A nanobody against SsrA-binding protein: review of variants

An arginine projecting from a lysine-rich helix was the most distinctive residue of this site on bacterial SsrA-binding protein, the partner of tmRNA in rescuing stalled ribosomes. The binder was a 126-residue nanobody. All structures and outcomes described here were predicted by a model, and none was measured.

Target sequence: MGMVINKLAHREYQIGDTYVAGVALTGAEVKSLREGRGSLRDGYVKIINSELFLVGADLSQYSHYSGKEYDAKRSRKLLMKAREILKIQKQIEGKPLTLVPLKLFFKGRWVKCEIGVGKGKKEWEKREDIKKRDTDREMAKAMKNKV

Starting binder: QVQLVESGGALVQPGGSLRLSCAASGFTSNRWVVRWYRQAPGKEREWVAAIIVEDGITTYEDSVKGRFTISRDDARNTVYLQMNSLKPEDTAVYYCAAAVDSDYEGWEDDDGYDHWGQGTQVTVSS

Predicted starting complex, target first:
């Protein structure tokens, strides 16, 4: 069964709460997802006029599609209870948080999008993680060489 | 059948106040969300404020924070938008939209779509 995962999400963001929304896809887009053709790498979730949208997600044209009007990166409305949308909106209001699409998948006949509330990682946090790994390797190496 | 009726729109001077009402009927539950929208001439409709009726959680668009307040009257199934310190840029048709929270997980039961009122005109002019 086709699925698209945002493999960079946890590298770029510290992901907290997650939510699941429905996604209204065209028949062509559903076929692309079944082929596993797509990317969430450049995608984000935005609240516009108190509604959720998946923006910039790429569902590449499937191999047998010949239609003229296929926009692989069209914005797509996410289907979620209005109560949950408002709670998310309140959670992120005035804070350095963003809504990150984590994966697109099928649940039965329906297409779903998992969304994470993410805080962007600073460049120094990423570099410190790299330095700590390198230091831990050197210390482990030094420990092995002790008499 | 769900019906929403807005009322309270009027002509008011800058700095004045109005209270809009969104009266609801046909809901089988008080677990509903009300959102206020407005549409000025020649502009796209924009979200203004919202309330989760059961929880009392409110949120507001930045340009109206501190000036507009949502409240509710559960006995009358009515949500109010108190608008203070009105400015000419607040001139618009104001709409309420309501969604009823359902325990059913099917997309069609929530339908993802609000029920809308007919709108009420607010004009702020000297």
């Amino acid at each position: 069964m086709g699925m698209v995962i945002n493999k960079l999400a946890h590298r770029e963001y510290q992901i907290g709460d997650t939510y699941v929304a429905g996604v209204a896809l065209t028949g062509a887009e559903v076929k692309s997802l079944r082929e596993g053709r797509g990317s969430l790498r450049d995608g984000y979730v935005k609240i516009i006029n108190s509604e959720l949208f998946l923006v910039g997600a790429d569902l590449s044209q499937y191999s047998h599609y010949s239609g003229k009007e296929y926009d692989a990166k069209r914005s797509r409305k996410l289907l979620m209870k209005a109560r949950e949308i408002l709670k998310i909106q309140k959670q992120i209001e005035g804070k350095p948080l963003t809504l990150v699409p984590l994966k697109l998948f099928f649940k039965g006949r329906w297409v779903k999008c998992e969304i994470g509330v993410g805080k962007g990682k600073k460049e120094w946090e990423k570099r410190e993680d790299i330095k700590k790994r390198d230091t831990d390797r050197e210390m482990a190496k030094a420990m092995k060489n002790k008499v | 059948q769900v019906q929403l009726v807005e009322s309270g729109g009027a002509l008011v001077q800058p700095g004045g106040s109005l209270r809009l009402s969104c009266a609801a009927s046909g809901f089988t539950s008080n677990r509903w969300v009300v959102r206020w929208y407005r549409q000025a001439p020649g502009k796209e409709r924009e979200w203004v404020a919202a309330i989760i009726v059961e929880d009392g959680i409110t949120t507001y668009e930045d340009s109206v924070k501190g000036r507009f307040t949502i409240s509710r009257d559960d006995a009358r199934n009515t949500v109010y938008l108190q608008m203070n310190s009105l400015k000419p840029e607040d001139t618009a048709v104001y709409y309420c939209a309501a969604a009823v929270d359902s325990d059913y997980e099917g997309w069609e039961d929530d339908d993802g779509y609000d029920h809308w009122g007919q709108g009420t005109q607010v004009t702020v002019s000297s």

Numbering ran sequentially along each chain, without an antibody scheme. The arginine was target R83, and it began in salt bridges with binder E54 and D101, with the like charge of binder R31 nearby. Binder V33, A50 and I52 gathered around target L86 on the same helix, while binder R35, Y37, R45 and W47 hydrogen-bonded to the target loop at N49 and S50. Each variant was built on the best design so far, the baseline, and compared with it.

When E54D/D101E was modeled, the complex with the target was stabilized. The shortened acid at CDR2 position 54 kept its salt bridge to target R83. The lengthened acid at CDR3 position 101 also held R83 but gave up target K81. These contacts did not explain the gain. Both mutations entered the baseline.

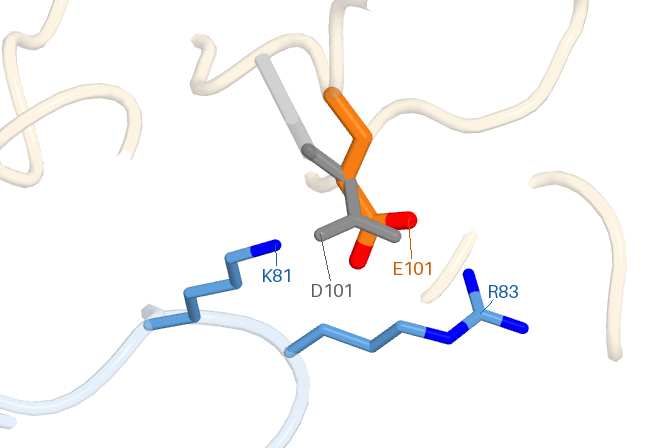
D101E near target K81 and R83, with the old side chain in gray, the new one in orange and target residues in blue. The close-ups each come from a single predicted structure, whose polar contacts are dashed; some don't hold up in repeat predictions, and the text doesn't count them.

Our model suggested that D54Y/E108Y severely hindered recognition of the target. Binder D54 had paired with target R83, and E108 in CDR3 had rested against target W110. With both tyrosines present, the binder could not be placed reliably. Trading acids for bulky neutral rings may have suited this basic surface poorly, and the baseline stood.

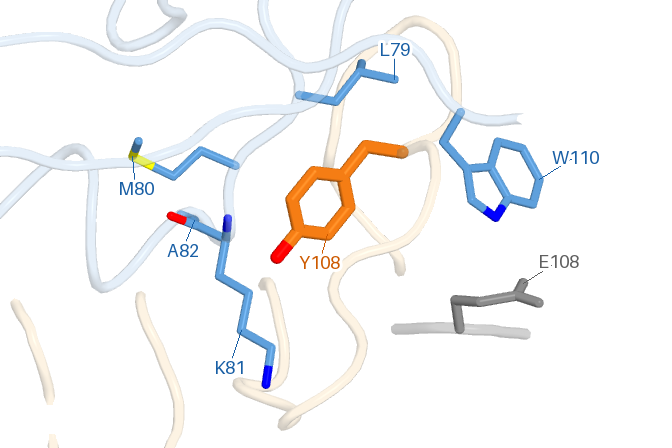
E108Y laid onto the earlier pose, with target L79, M80, K81 and W110.

Had the binder taken on R31D/W107L, the predicted result would have been weaker binding. In CDR1, D31 removed the like charge beside target R83 but only grazed that residue. In CDR3, L107 kept the tryptophan's contact with target W110 and added target A24 and V111. Elsewhere, binder E101 lost its salt bridge to R83, which may have outweighed those changes. Neither mutation was kept.

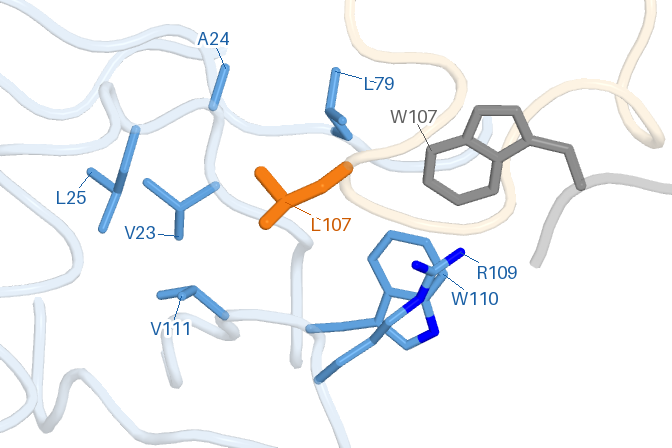
W107L with target A24, W110 and V111, the old binder laid onto the new pose.

When V33W/T59D was modeled, the complex was greatly destabilized, and no dependable arrangement emerged. Binder V33 in CDR1 had nestled against target A82, R83 and L86, and T59 in CDR2 against target Q89 and K90. Tryptophan was plausibly too large for the first space, although aspartate could also have spoiled the packing in the second. The pair was dropped.

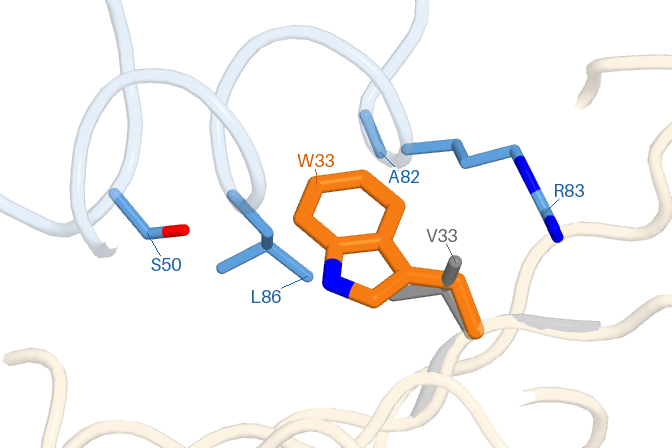
V33W laid onto the earlier pose, with target A82, R83 and L86.

The model suggested that R31K/D55L sharply impaired recognition. Lysine preserved the positive charge that binder R31 had held near target R83, whereas leucine removed a CDR2 acid that had bridged target R83 and K87. A hydrophobic side chain may have sat badly between those charges, but the variant's placement was too uncertain to tell. The baseline was unchanged.

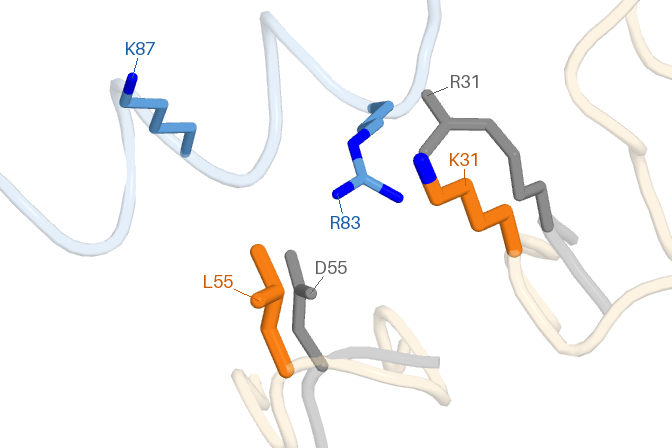
D55L and R31K with target R83 and K87.

Had the binder adopted A50I/E101D, a large loss of binding would have been expected. Binder A50 in CDR2 had lain against target L86, and E101 had paired with target R83. The variant found no convincing position and was set aside. Since the starting design had docked with D101, crowding of L86 by the branched isoleucine seemed the likelier cause.

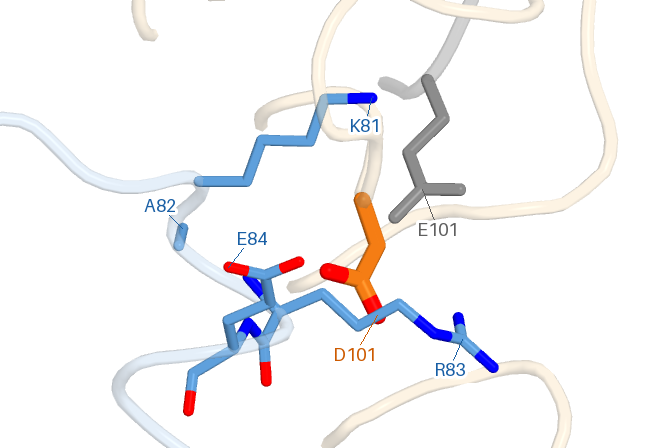
E101D laid onto the earlier pose, with target K81, A82, R83 and E84.

Modeling I52Q/E108W left the complex much less stable. Binder I52 in CDR2 had spanned target R83, L86 and K87, a surface where leucine and the long stems of basic residues can suit a hydrophobic partner. Polar glutamine may have matched it badly, or the new tryptophan may have fitted poorly where binder E108 had met target W110. No trustworthy structure separated these explanations, and neither mutation went forward.

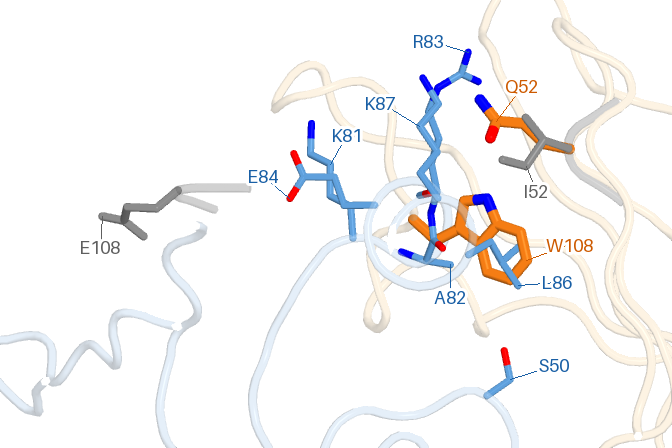
E108W and I52Q laid onto the earlier pose, with target K81, R83, L86 and K87.

Our model suggested that R31N/A99T had little effect on recognition. Binder N31 replaced the like-charge approach to target R83 with a hydrogen bond involving backbone, and T99 in CDR3 made fuller contact with target A82 than alanine had. Binder R35 also gained a hydrogen bond to target S50, and binder I57 reached target K87. The added contacts brought no clear advantage, so the baseline stayed.

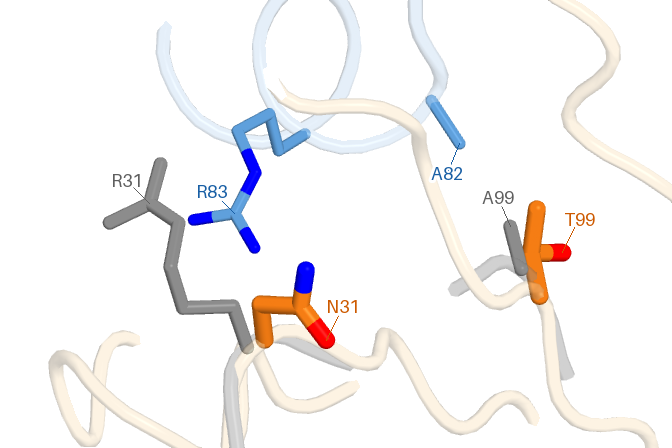
R31N and A99T with target A82 and R83.

With T59L/G112S, the predicted result was an improvement in binding. Binder L59 retained the threonine's contacts with target Q89 and K90 and extended to target L86. CDR3 position 112 had no lasting target contact as either glycine or serine. Fuller hydrophobic coverage of the helix was a reasonable explanation, though serine could have influenced the loop's shape. Both mutations joined the baseline.

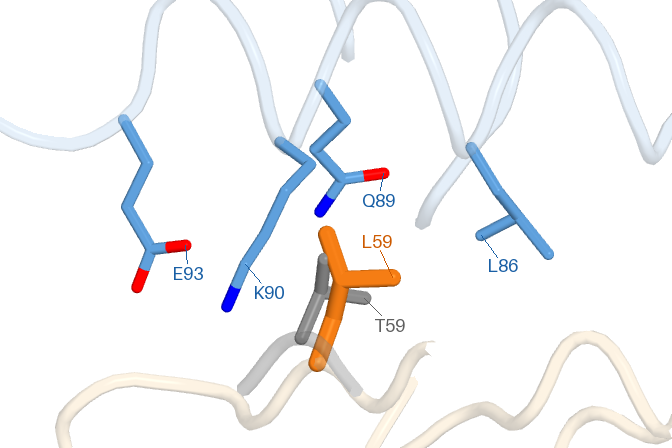
T59L with target L86, Q89, K90 and E93.

When T58I/W107F was modeled, the stability of the complex was essentially unaffected. CDR2 position 58 kept its backbone hydrogen bond to target K90 despite the new side chain. Binder F107 lost the tryptophan's contacts with target W110 and K112, while binder Y37 settled against target N49 and binder E101 against target K81. Either these changes balanced or the tryptophan had contributed little. The variant was not retained.

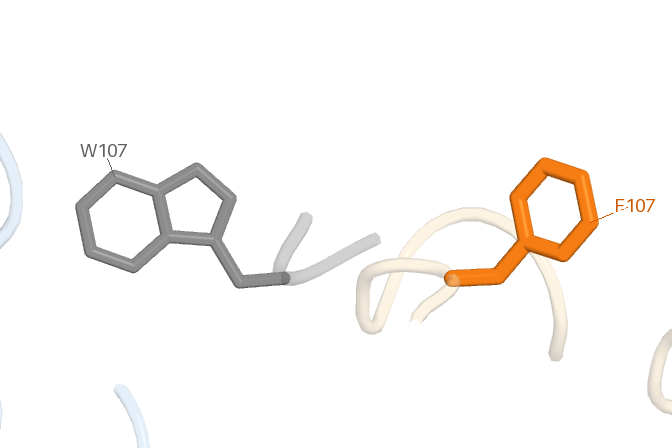
W107F, the old binder laid onto the new pose, with no target residue close enough to draw.

The model indicated that D55L/A99V strongly hindered recognition, leaving the binding geometry unresolved. Binder D55 had formed salt bridges with target R83 and K87, and A99 had only brushed target A82. This was the second severe setback involving L55, while threonine, similar in size to valine, had been tolerated at 99. Suspicion therefore fell on the leucine, though it was not tested alone. The baseline held.

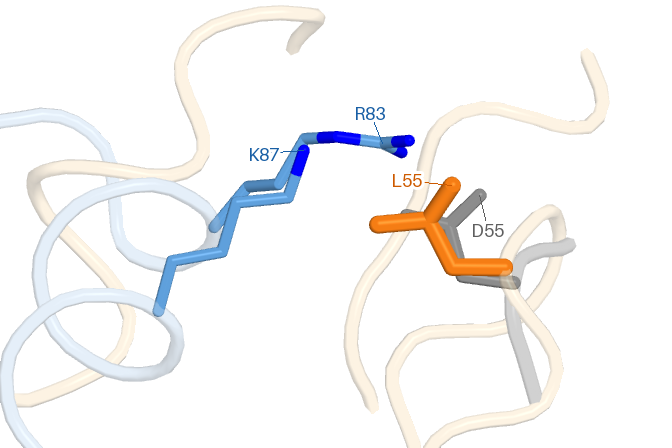
D55L laid onto the earlier pose, with target R83 and K87.

Had the binder taken on I52R/E108H, computed binding would have fallen steeply. Arginine brought a positive charge to where binder I52 had touched target R83, L86 and K87, so repulsion was a likely contributor. Histidine also replaced the binder glutamate beside target W110, making this another rejected variant with a ring at 108. The model offered no reliable complex from which to apportion the loss.

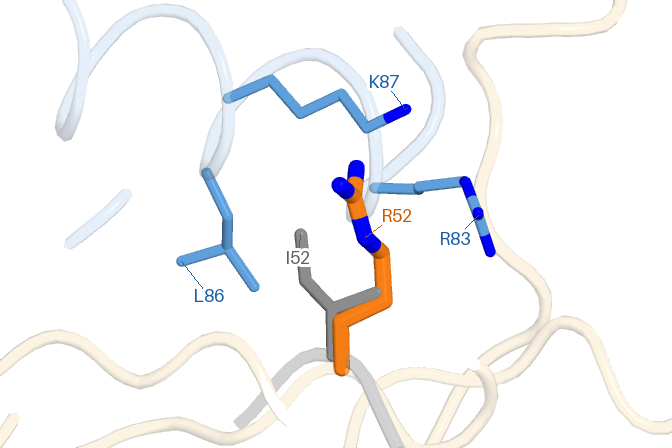
I52R laid onto the earlier pose, with target R83, L86 and K87.

When I57W/E101R was modeled, the complex was heavily destabilized and the binder sat differently. In CDR2, I57 had leaned on target K90, whereas W57 lay against target R83, L86 and K87. Binder E101 had touched R83 and hydrogen-bonded to its backbone, but R101 paired with target E51 and contacted A82. Reversing a charge beside the basic helix may have encouraged the shift. Both mutations were discarded.

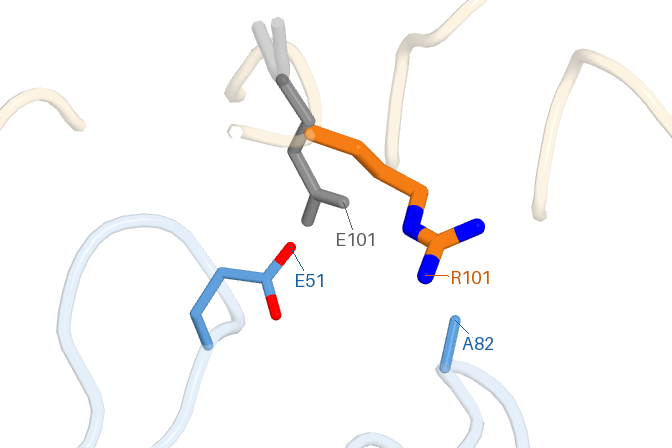
E101R with target E51 and A82, the old binder laid onto the new pose.

Our model suggested that L59T/E101W greatly weakened recognition, with no credible docking. The variant removed the binder leucine that reached target L86 and the glutamate that engaged target R83. Earlier baselines had docked with T59, so the bulky, uncharged tryptophan was the stronger suspect, perhaps compounded by thinner packing at 59. The baseline remained in place.

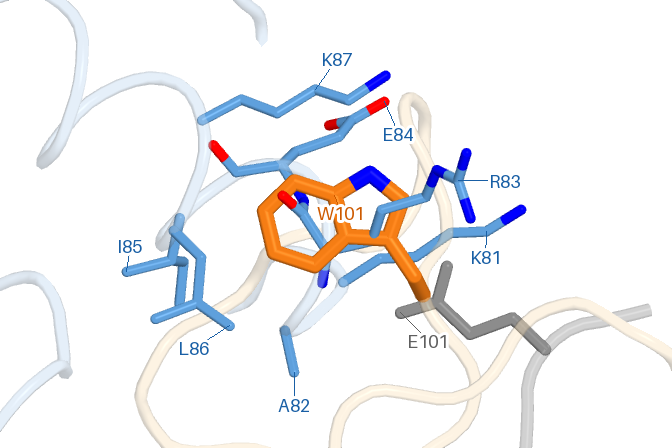
E101W laid onto the earlier pose, with target K81 through K87.

Once the binder took on W107M/D110Y, the result was better predicted binding. Within CDR3, M107 gave up the tryptophan's contacts with target W110 and K112, while binder Y110 lay against target M80, where the aspartate had found no stable partner. Binder Y37 gained packing against target N49, and binder E101 exchanged its packing against target R83 for a salt bridge to K81. Aromatic rings pair well with methionine, which may have helped, but neither mutation was isolated. Both were carried forward.

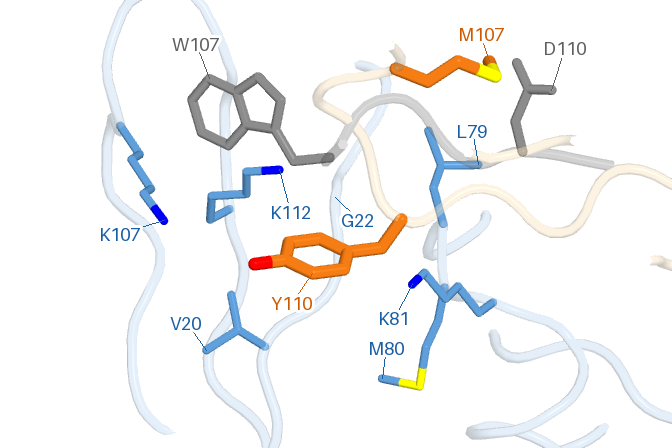
W107M and D110Y with target L79, M80, K81 and K112, the old binder laid onto the new pose.

When D111I/S112L was modeled, the complex was about as stable as before. In CDR3, I111 lost the aspartate's contact with target L79. Binder L112 reached target M80, but binder Y110 let go of it, so the loop appeared to have swapped one way of covering the methionine for another. The baseline was kept.

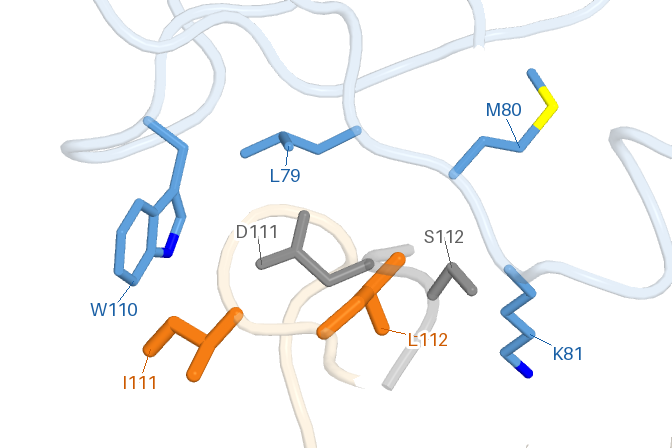
D111I and S112L with target L79, M80, K81 and W110, the old binder laid onto the new pose.

The model suggested that D55G/D114E did not appreciably affect recognition. Binder G55 lost the salt bridge to target R83, and E114 in CDR3 remained near the like charge of target E51. Packing also lapsed between binder Y37 and target N49, and between binder I52 and R83. The acid at 55 thus looked dispensable here, implying that the D55L variants had suffered from more than a missing charge. The pair was not adopted.

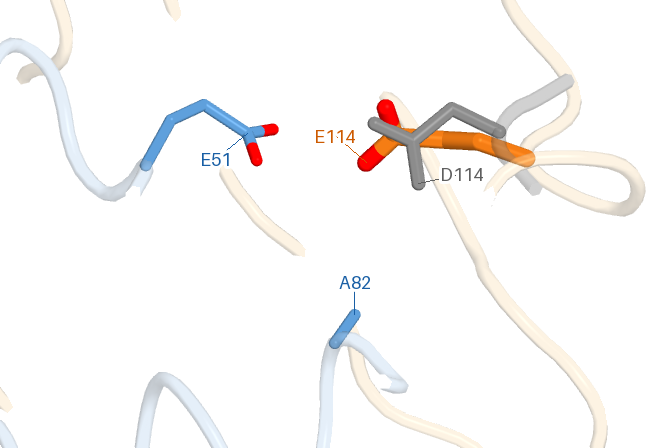
D114E with target E51 and A82.

The best design overall carried E54D/T59L/D101E/W107M/D110Y/G112S. It was predicted to bind far better than the start, with moderate confidence in its interface.

Final binder: QVQLVESGGALVQPGGSLRLSCAASGFTSNRWVVRWYRQAPGKEREWVAAIIVDDGITLYEDSVKGRFTISRDDARNTVYLQMNSLKPEDTAVYYCAAAVESDYEGMEDYDSYDHWGQGTQVTVSS

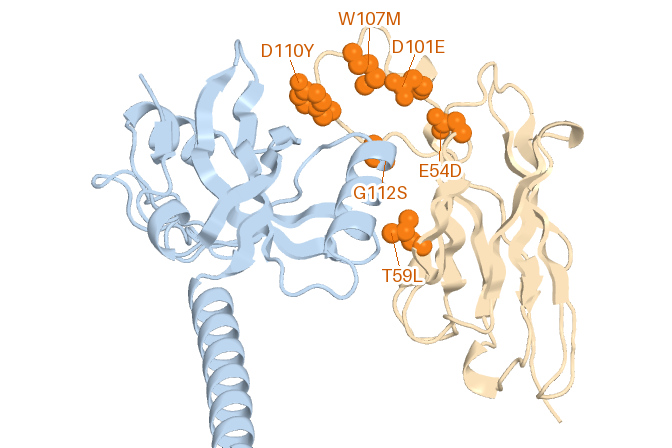
The final complex, with the target in pale blue, the binder in pale orange and side chains that differ from the start as orange spheres.

The predictions favored closely fitted hydrophobic side chains against the target helix around L86: valine at binder position 33, alanine at 50, isoleucine at 52 and leucine at 59, with I57 beside target K90. Complementary charges bordered that patch, with binder D54 and D55 meeting target R83, binder E101 meeting target K81, and binder K65 meeting target E93. Binder R35, Y37, R45 and W47 held the target stretch from N49 to E51, although no mutation tested them.

The model allowed more latitude at binder positions 31, 58, 99, 107, 111 and 112, and accepted glycine at 55. The best-ranked designs covered target M80 with either tyrosine at binder 110 or leucine at 112. With the caution that every mutation came paired with another, the predictions argued against added bulk at binder 33, 50 and 57, polar or positive residues at 52, tyrosine at 54, leucine at 55, arginine or tryptophan at 101, and aromatic rings in place of E108.